Designing a minibinder for NADH dehydrogenase I subunit E

A tyrosine, the only aromatic residue of the site, sits among glutamates, aspartates and small nonpolar patches on a mostly helical face of NADH dehydrogenase I subunit E from Haloarculaceae. All structures and binding effects described here are computed, not measured.

Target sequence: MATLDRVKQSLRSEESDVGADSGVIPADAGVGDVCDEEVATVREILVDVPTAKEGVIPALQDVQEAYGYLPKFTMELIAEHTGTSMAHVYGTASFYSQFHMEPRGDHTIKVCTGTACHVKGADEVSEAFCDELDVDLEEVTDDGQFTVDHVRCIGACSLAVAVMVGDEVYGDVQPDEVDEVIEEYR

Starting binder, 67 residues: ELERIRAIIARVRDPRAREIAYRIFERGEPPSRRDIIRIIRASRKAGLSHKNIYRLALFLRLARRAQ

Folding the sequences together gives this model.
Amino acid sequence: MATLDRVKQSLRSEESDVGADSGVIPADAGVGDVCDEEVATVREILVDVPTAKEGVIPALQDVQEAYGYLPKFTMELIAEHTGTSMAHVYGTASFYSQFHMEPRGDHTIKVCTGTACHVKGADEVSEAFCDELDVDLEEVTDDGQFTVDHVRCIGACSLAVAVMVGDEVYGDVQPDEVDEVIEEYR
Amino acid sequence: ELERIRAIIARVRDPRAREIAYRIFERGEPPSRRDIIRIIRASRKAGLSHKNIYRLALFLRLARRAQ
Repeated sequence: MATLDRVKQSLRSEESDVGADSGVIPADAGVGDVCDEEVATVREILVDVPTAKEGVIPALQDVQEAYGYLPKFTMELIAEHTGTSMAHVYGTASFYSQFHMEPRGDHTIKVCTGTACHVKGADEVSEAFCDELDVDLEEVTDDGQFTVDHVRCIGACSLAVAVMVGDEVYGDVQPDEVDEVIEEYR
Repeated sequence: ELERIRAIIARVRDPRAREIAYRIFERGEPPSRRDIIRIIRASRKAGLSHKNIYRLALFLRLARRAQ
């Protein structure tokens, strides 16, 4: 049934580019607060996710991977897809620390706050990142590129202070070096 | 319409995501589920419009189902 002609028909109706929006969706935006294309994109992400309760966690993971966080409308669509409730989906997302229901930067700078890193000045490094980026912890920079967060020990205590950005680990990070780390991702 | 998809792919600034999308578009390589999500994320990071992101996402799913 789905053919290239149907794709062509669906795409024909709109020529305008609305990408002038910031692209950041308010965390409390419901399905009625977003455009039809945004809803449709989430449904495309969910197509192969199980339509039962077992699909809730995989759905949250896939949507968060695509969006960086879980705005309300995406959780509403997950509940619809899995045949569960918004309360169930929200409760699941809130329970597991991996899920973020607030906007996150394109790059999350994770500063280790384990005991060894704390002794070596992790708080000062964290403050330096926040000062350089002009944000508080868990906030998103105005340009949408960065969020600063804390993590518990990452198993690299000999590298104190340890900072992770994506899959990269930086050891022995000093407060006066934070701009160098940031510039690698600009 | 297919030229529009090619133009959308060209705007994806992440070279790896863009190369994967071109392979799917040019060579008909079936996308994995992971490929689709990666390309959607790269498209959002590139600041593409919601309509163009959806166009690309729909194309990738249809390419995946056509196998």

The binder meets the target mainly through its third and fourth helices. Each trial makes one mutation in the working design, the best so far, and only a predicted improvement is carried forward.

Trial 1. What does R41→L do in binder helix 3?

Prediction: The variant is expected to bind far more weakly. R41 rests against target A66, whereas the leucine variant has no reliable placement. This acidic neighborhood may need arginine's reach and charge.

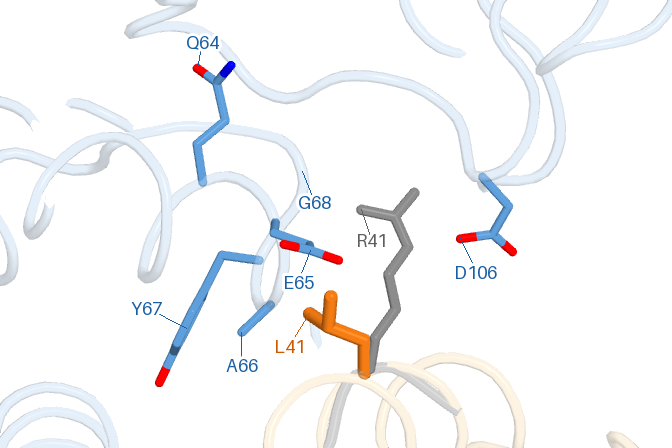
R41→L on the earlier pose, with the old side chain gray, the new one orange, and target residues, including A66 and Y67, blue. Here and below, any dashes link polar atoms that lie close in one sampled model; the text follows the consensus of the predictions, so the two can differ.

Trial 2. How does L62→R fare in helix 4?

Prediction: Computed binding is about the same. Leucine grazes target T3 and arginine lies against target V7, where the new charge finds no partner.

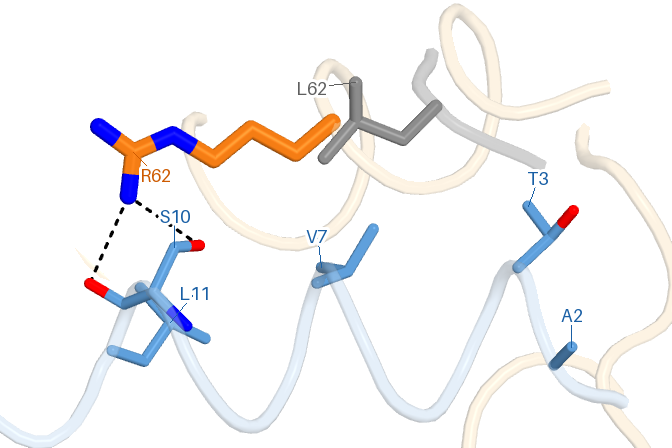
L62→R beside target T3 and V7.

Trial 3. What follows from I9→A in helix 1?

Prediction: The mutation is computed to be favorable and joins the working design. Neither residue keeps contact with the target, so the contacts do not explain the gain.

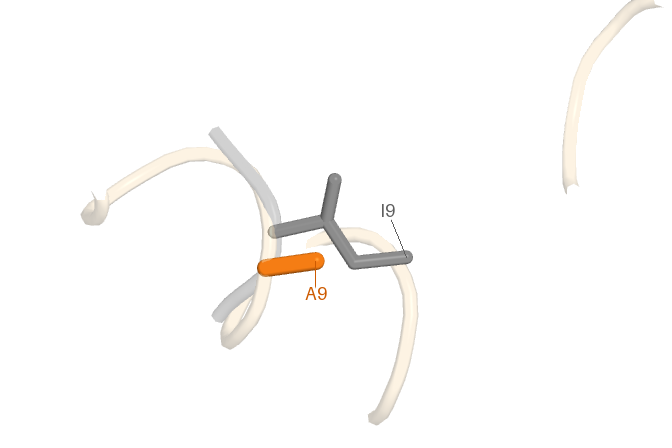
I9→A, with no target residue nearby.

Trial 4. What about G47→L, in the loop before helix 4?

Prediction: Modelled binding hardly changes. The binder shifts, trading glycine's slight contact with target D21 for equally slight ones with target G19, S22 and G23.

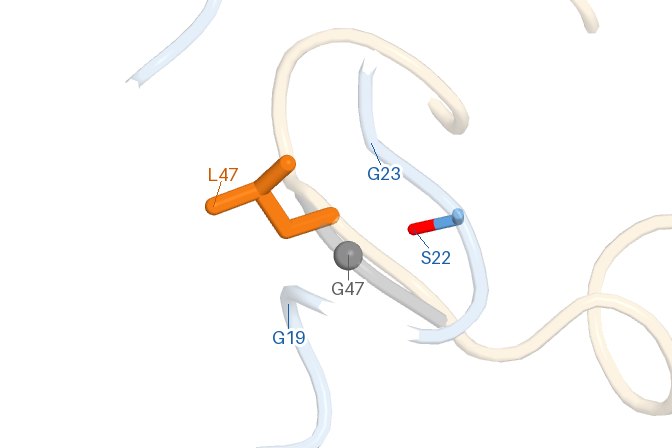
G47→L near target G19, S22 and G23.

Trial 5. How does R11→L in helix 1 compare?

Prediction: It is computed to be roughly neutral. A salt bridge to target D17 gives way to glancing contact with target L11 and E15, and binder K51 leaves target E37. In the shifted pose, binder A7 and I8 meet target V7 and L11, and binder R55 pairs with target E14, perhaps offsetting the losses.

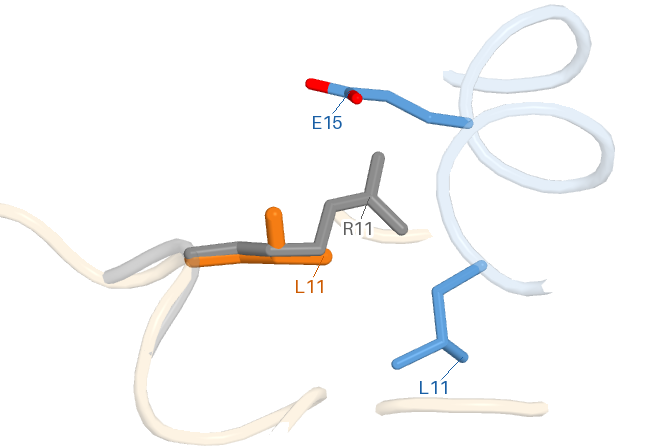
R11→L near target L11 and E15, with the old binder on the new pose.

Trial 6. What is the effect of R44→I in helix 3?

Prediction: This design is predicted to bind more weakly. Isoleucine still lies against target Y67 but loses the salt bridge to target E38. That loss is the likely cost, although a shift lets binder R33 pair with target D48.

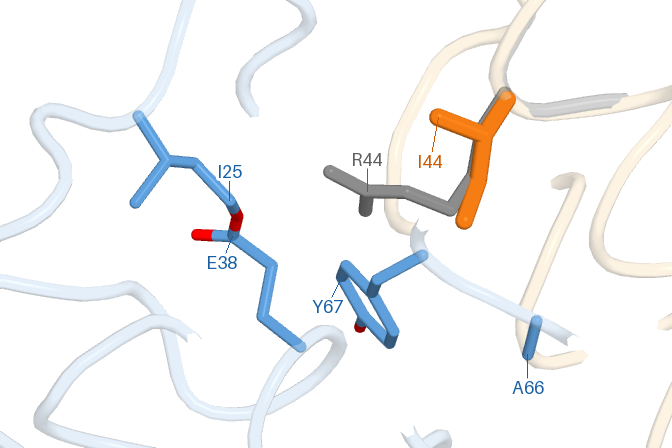
R44→I beside target E38 and Y67.

Trial 7. What happens with R33→G in helix 3?

Prediction: The change is computed to be strongly unfavorable. R33 hydrogen-bonds to the backbone of target I45 and pairs with target D62. With glycine no dependable pose emerges, plausibly because those anchors are gone.

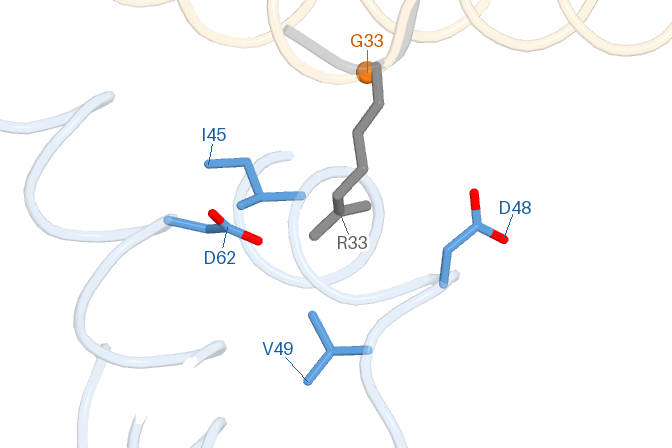
R33→G on the earlier pose, near target I45, D48 and D62.

Trial 8. How does the binder respond to L58→E in helix 4?

Prediction: It is expected to bind much more weakly. L58 only brushes target E44, yet the glutamate variant cannot be placed with confidence. Repulsion between the acids is a reasonable inference.

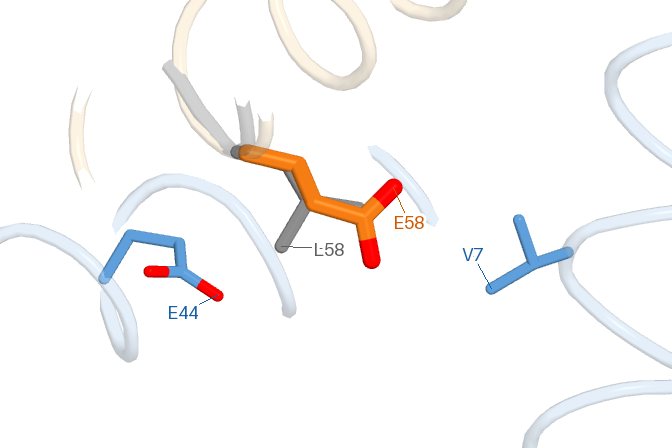
L58→E on the earlier pose, near target V7 and E44.

Trial 9. What does K51→L do in helix 4?

Prediction: Much weaker binding is predicted. Lysine lies against target E37, and with leucine the binding pose becomes uncertain. A positive charge beside that glutamate may matter even without a steady salt bridge.

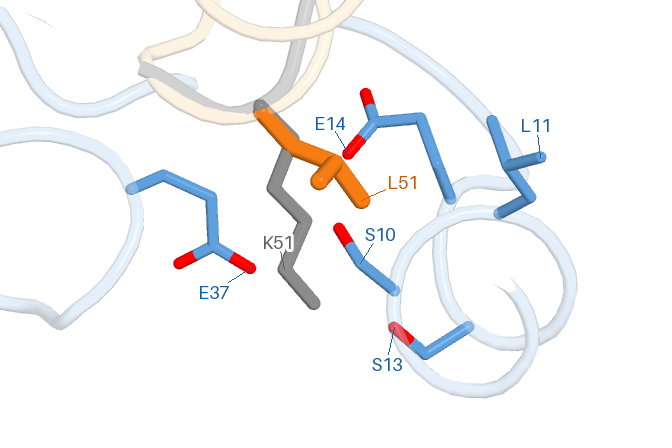
K51→L on the earlier pose, near target E14 and E37.

Trial 10. What comes of R65→D, late in helix 4?

Prediction: The variant is predicted to bind more tightly and becomes the working design. Neither residue stays in touch with the target, but the binder moves, so that its R33 pairs with target D48 and its K51 leaves target E37. The benefit may therefore be indirect.

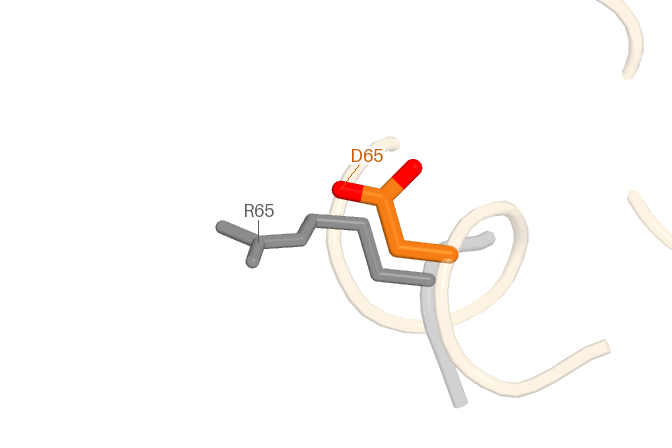
R65→D, with no target residue nearby.

Trial 11. How does E1→S fare at the binder's amino terminus?

Prediction: Computed binding is essentially unchanged. Glutamate has no lasting target contact, and serine only skims target L11.

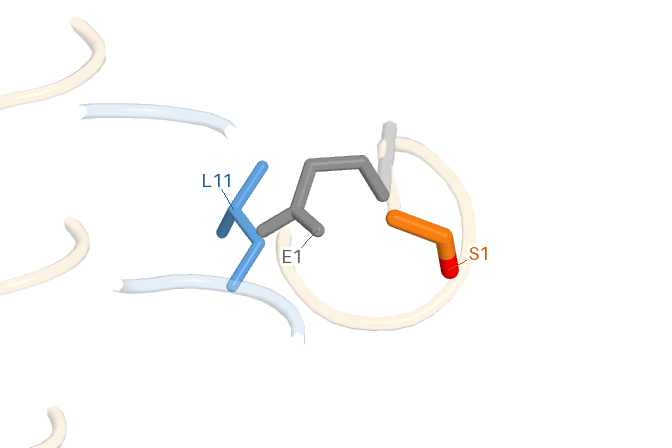
E1→S near target L11, with the old binder on the new pose.

Trial 12. What about H50→P, at the start of helix 4?

Prediction: Tighter binding is predicted, and the mutation is kept. Histidine hydrogen-bonds to target D21 and E38 and touches target C35. Proline retains only C35, and binder I37 loses contact with target I45. These losses do not explain a gain, but proline often suits a helix's first turn and may steady the backbone.

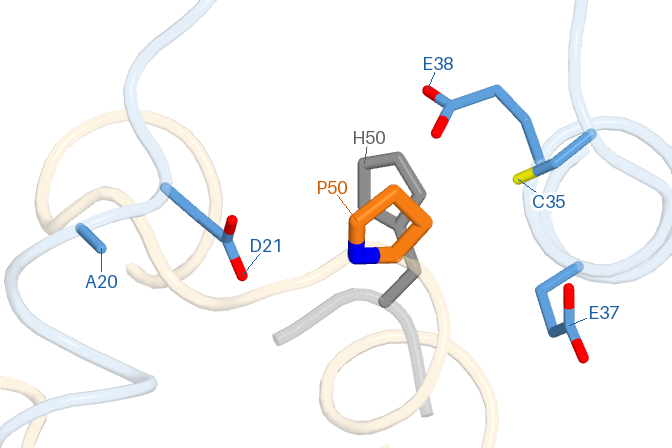
H50→P beside target D21, C35 and E38.

Trial 13. What follows from S49→R in the adjoining loop?

Prediction: The mutation is computed to be unfavorable. Serine has no persistent target contact, while arginine adds a hydrogen bond to the backbone of target D17. The cost may lie within the binder, where serine could cap helix 4.

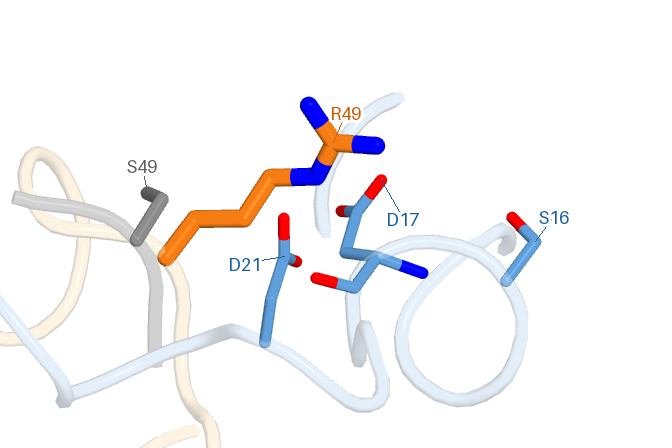
S49→R near target S16, D17 and D21.

Trial 14. How does R33→Y in helix 3 compare?

Prediction: The design is expected to bind far more weakly. In a shifted pose, tyrosine hydrogen-bonds to target D62 and the target I45 backbone, but arginine's salt bridges to target D48 and D62 are lost. Together with the glycine result, this suggests that the position needs positive charge.

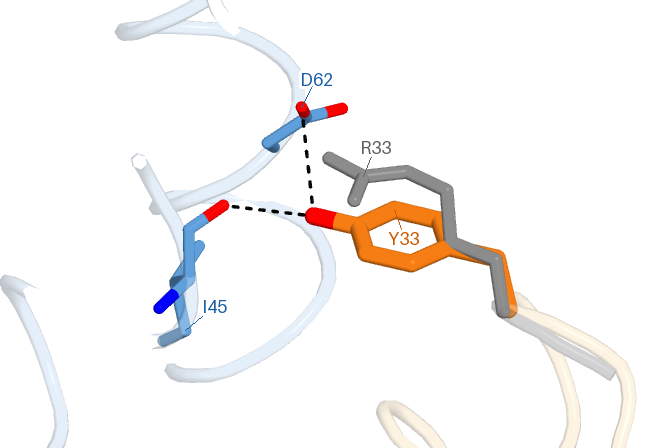
R33→Y near target I45 and D62, with the old binder on the new pose.

Trial 15. What is the effect of I53→T in helix 4?

Prediction: Modelled binding weakens. Both residues only graze target T41, so the contacts offer little explanation. Isoleucine's nonpolar bulk may support the binder's own packing.

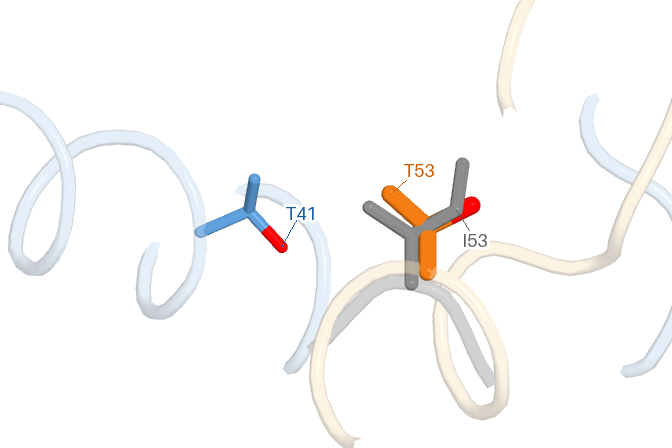
I53→T beside target T41.

Trial 16. What happens with R11→D in helix 1?

Prediction: It is computed to be unfavorable. Here neither residue holds a target contact, though a shift brings binder R33 against target D48 and binder I40 against target A66. Since leucine is tolerated in trial 5, long-range repulsion from the acidic target seems a likelier cause than the loss of arginine.

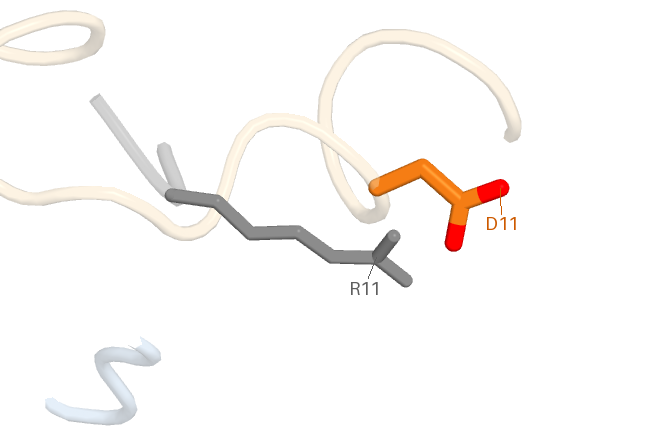
R11→D, with the old binder on the new pose and no target residue nearby.

Trial 17. What does I53→Q do in helix 4?

Prediction: Far weaker binding is expected. Glutamine keeps the light contact with target T41 and also brushes target S22 and E38, while binder P50 meets target D21. As with threonine, a polar group may sit poorly here.

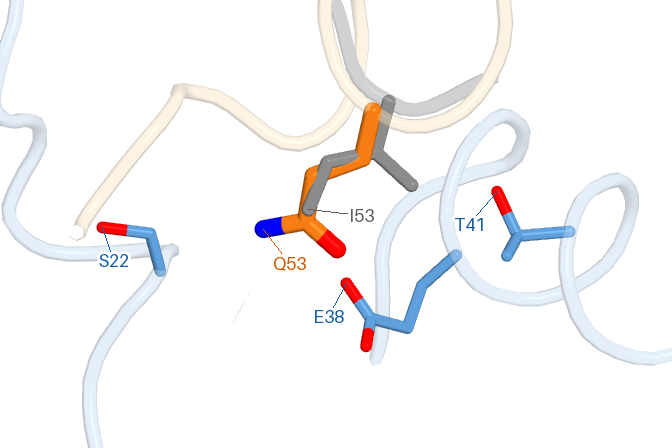
I53→Q near target S22, E38 and T41.

Trial 18. How does P50→Y fare at the start of helix 4?

Prediction: The variant is predicted to bind more weakly. Tyrosine keeps proline's contact with target C35, adds target D21, S22 and E38, and hydrogen-bonds to the D21 backbone. Like histidine, it touches more yet ranks below proline, which suggests that backbone shape matters more here.

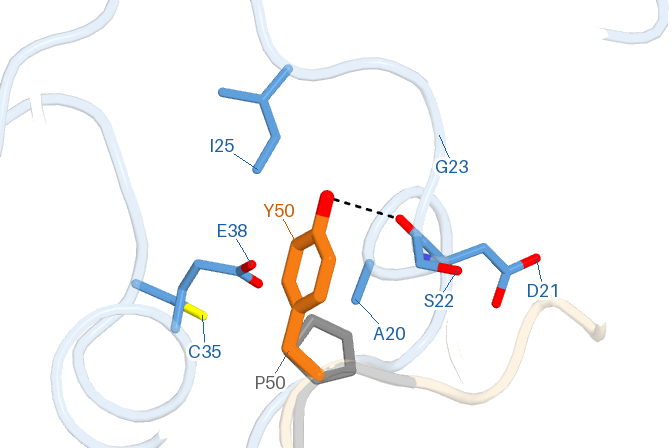
P50→Y near target D21, S22, C35 and E38, with the old binder on the new pose.

The best design carries I9→A, R65→D and H50→P, and is predicted to bind far more tightly than the start, with a confidently modelled interface.

Final sequence: ELERIRAIAARVRDPRAREIAYRIFERGEPPSRRDIIRIIRASRKAGLSPKNIYRLALFLRLARDAQ

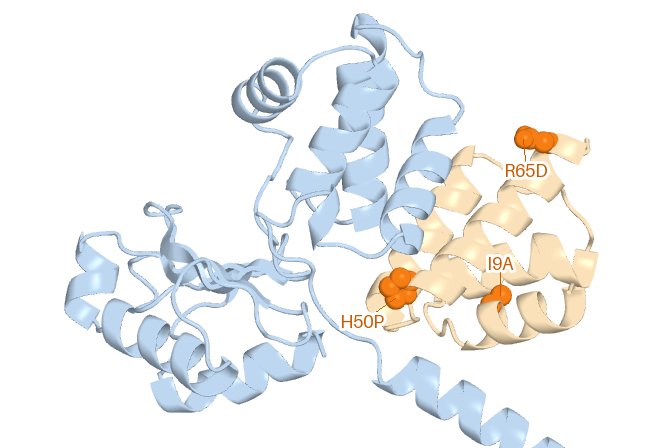
The final complex, with the target pale blue, the binder pale orange and the side chains that differ from the start as orange spheres.

The predictions favor a binder that meets this target's acids with long, positive side chains. The best evidence is for binder R33 at target D48 and D62, binder R41 at target A66 and Y67, binder R44 at target E38, and binder K51 at target E37. The final model also pairs binder R34 and R38 with target E65, and binder K45, R61 and R64 with target D106, E44 and D48, respectively. Packing comes from binder I37 near target A66, binder I40 on target T41 and I45, and binder Y54 around target A40. No trial tests these additional positions.

Elsewhere in the binder, the predictions favor proline at 50, serine at 49, nonpolar residues at 53 and 58, alanine at 9 and aspartate at 65. They disfavor removing the central positive charges, placing an acid at 11 or 58, and adding contacts at 49, 50 or 53 at the expense of residues that may hold the binder in shape.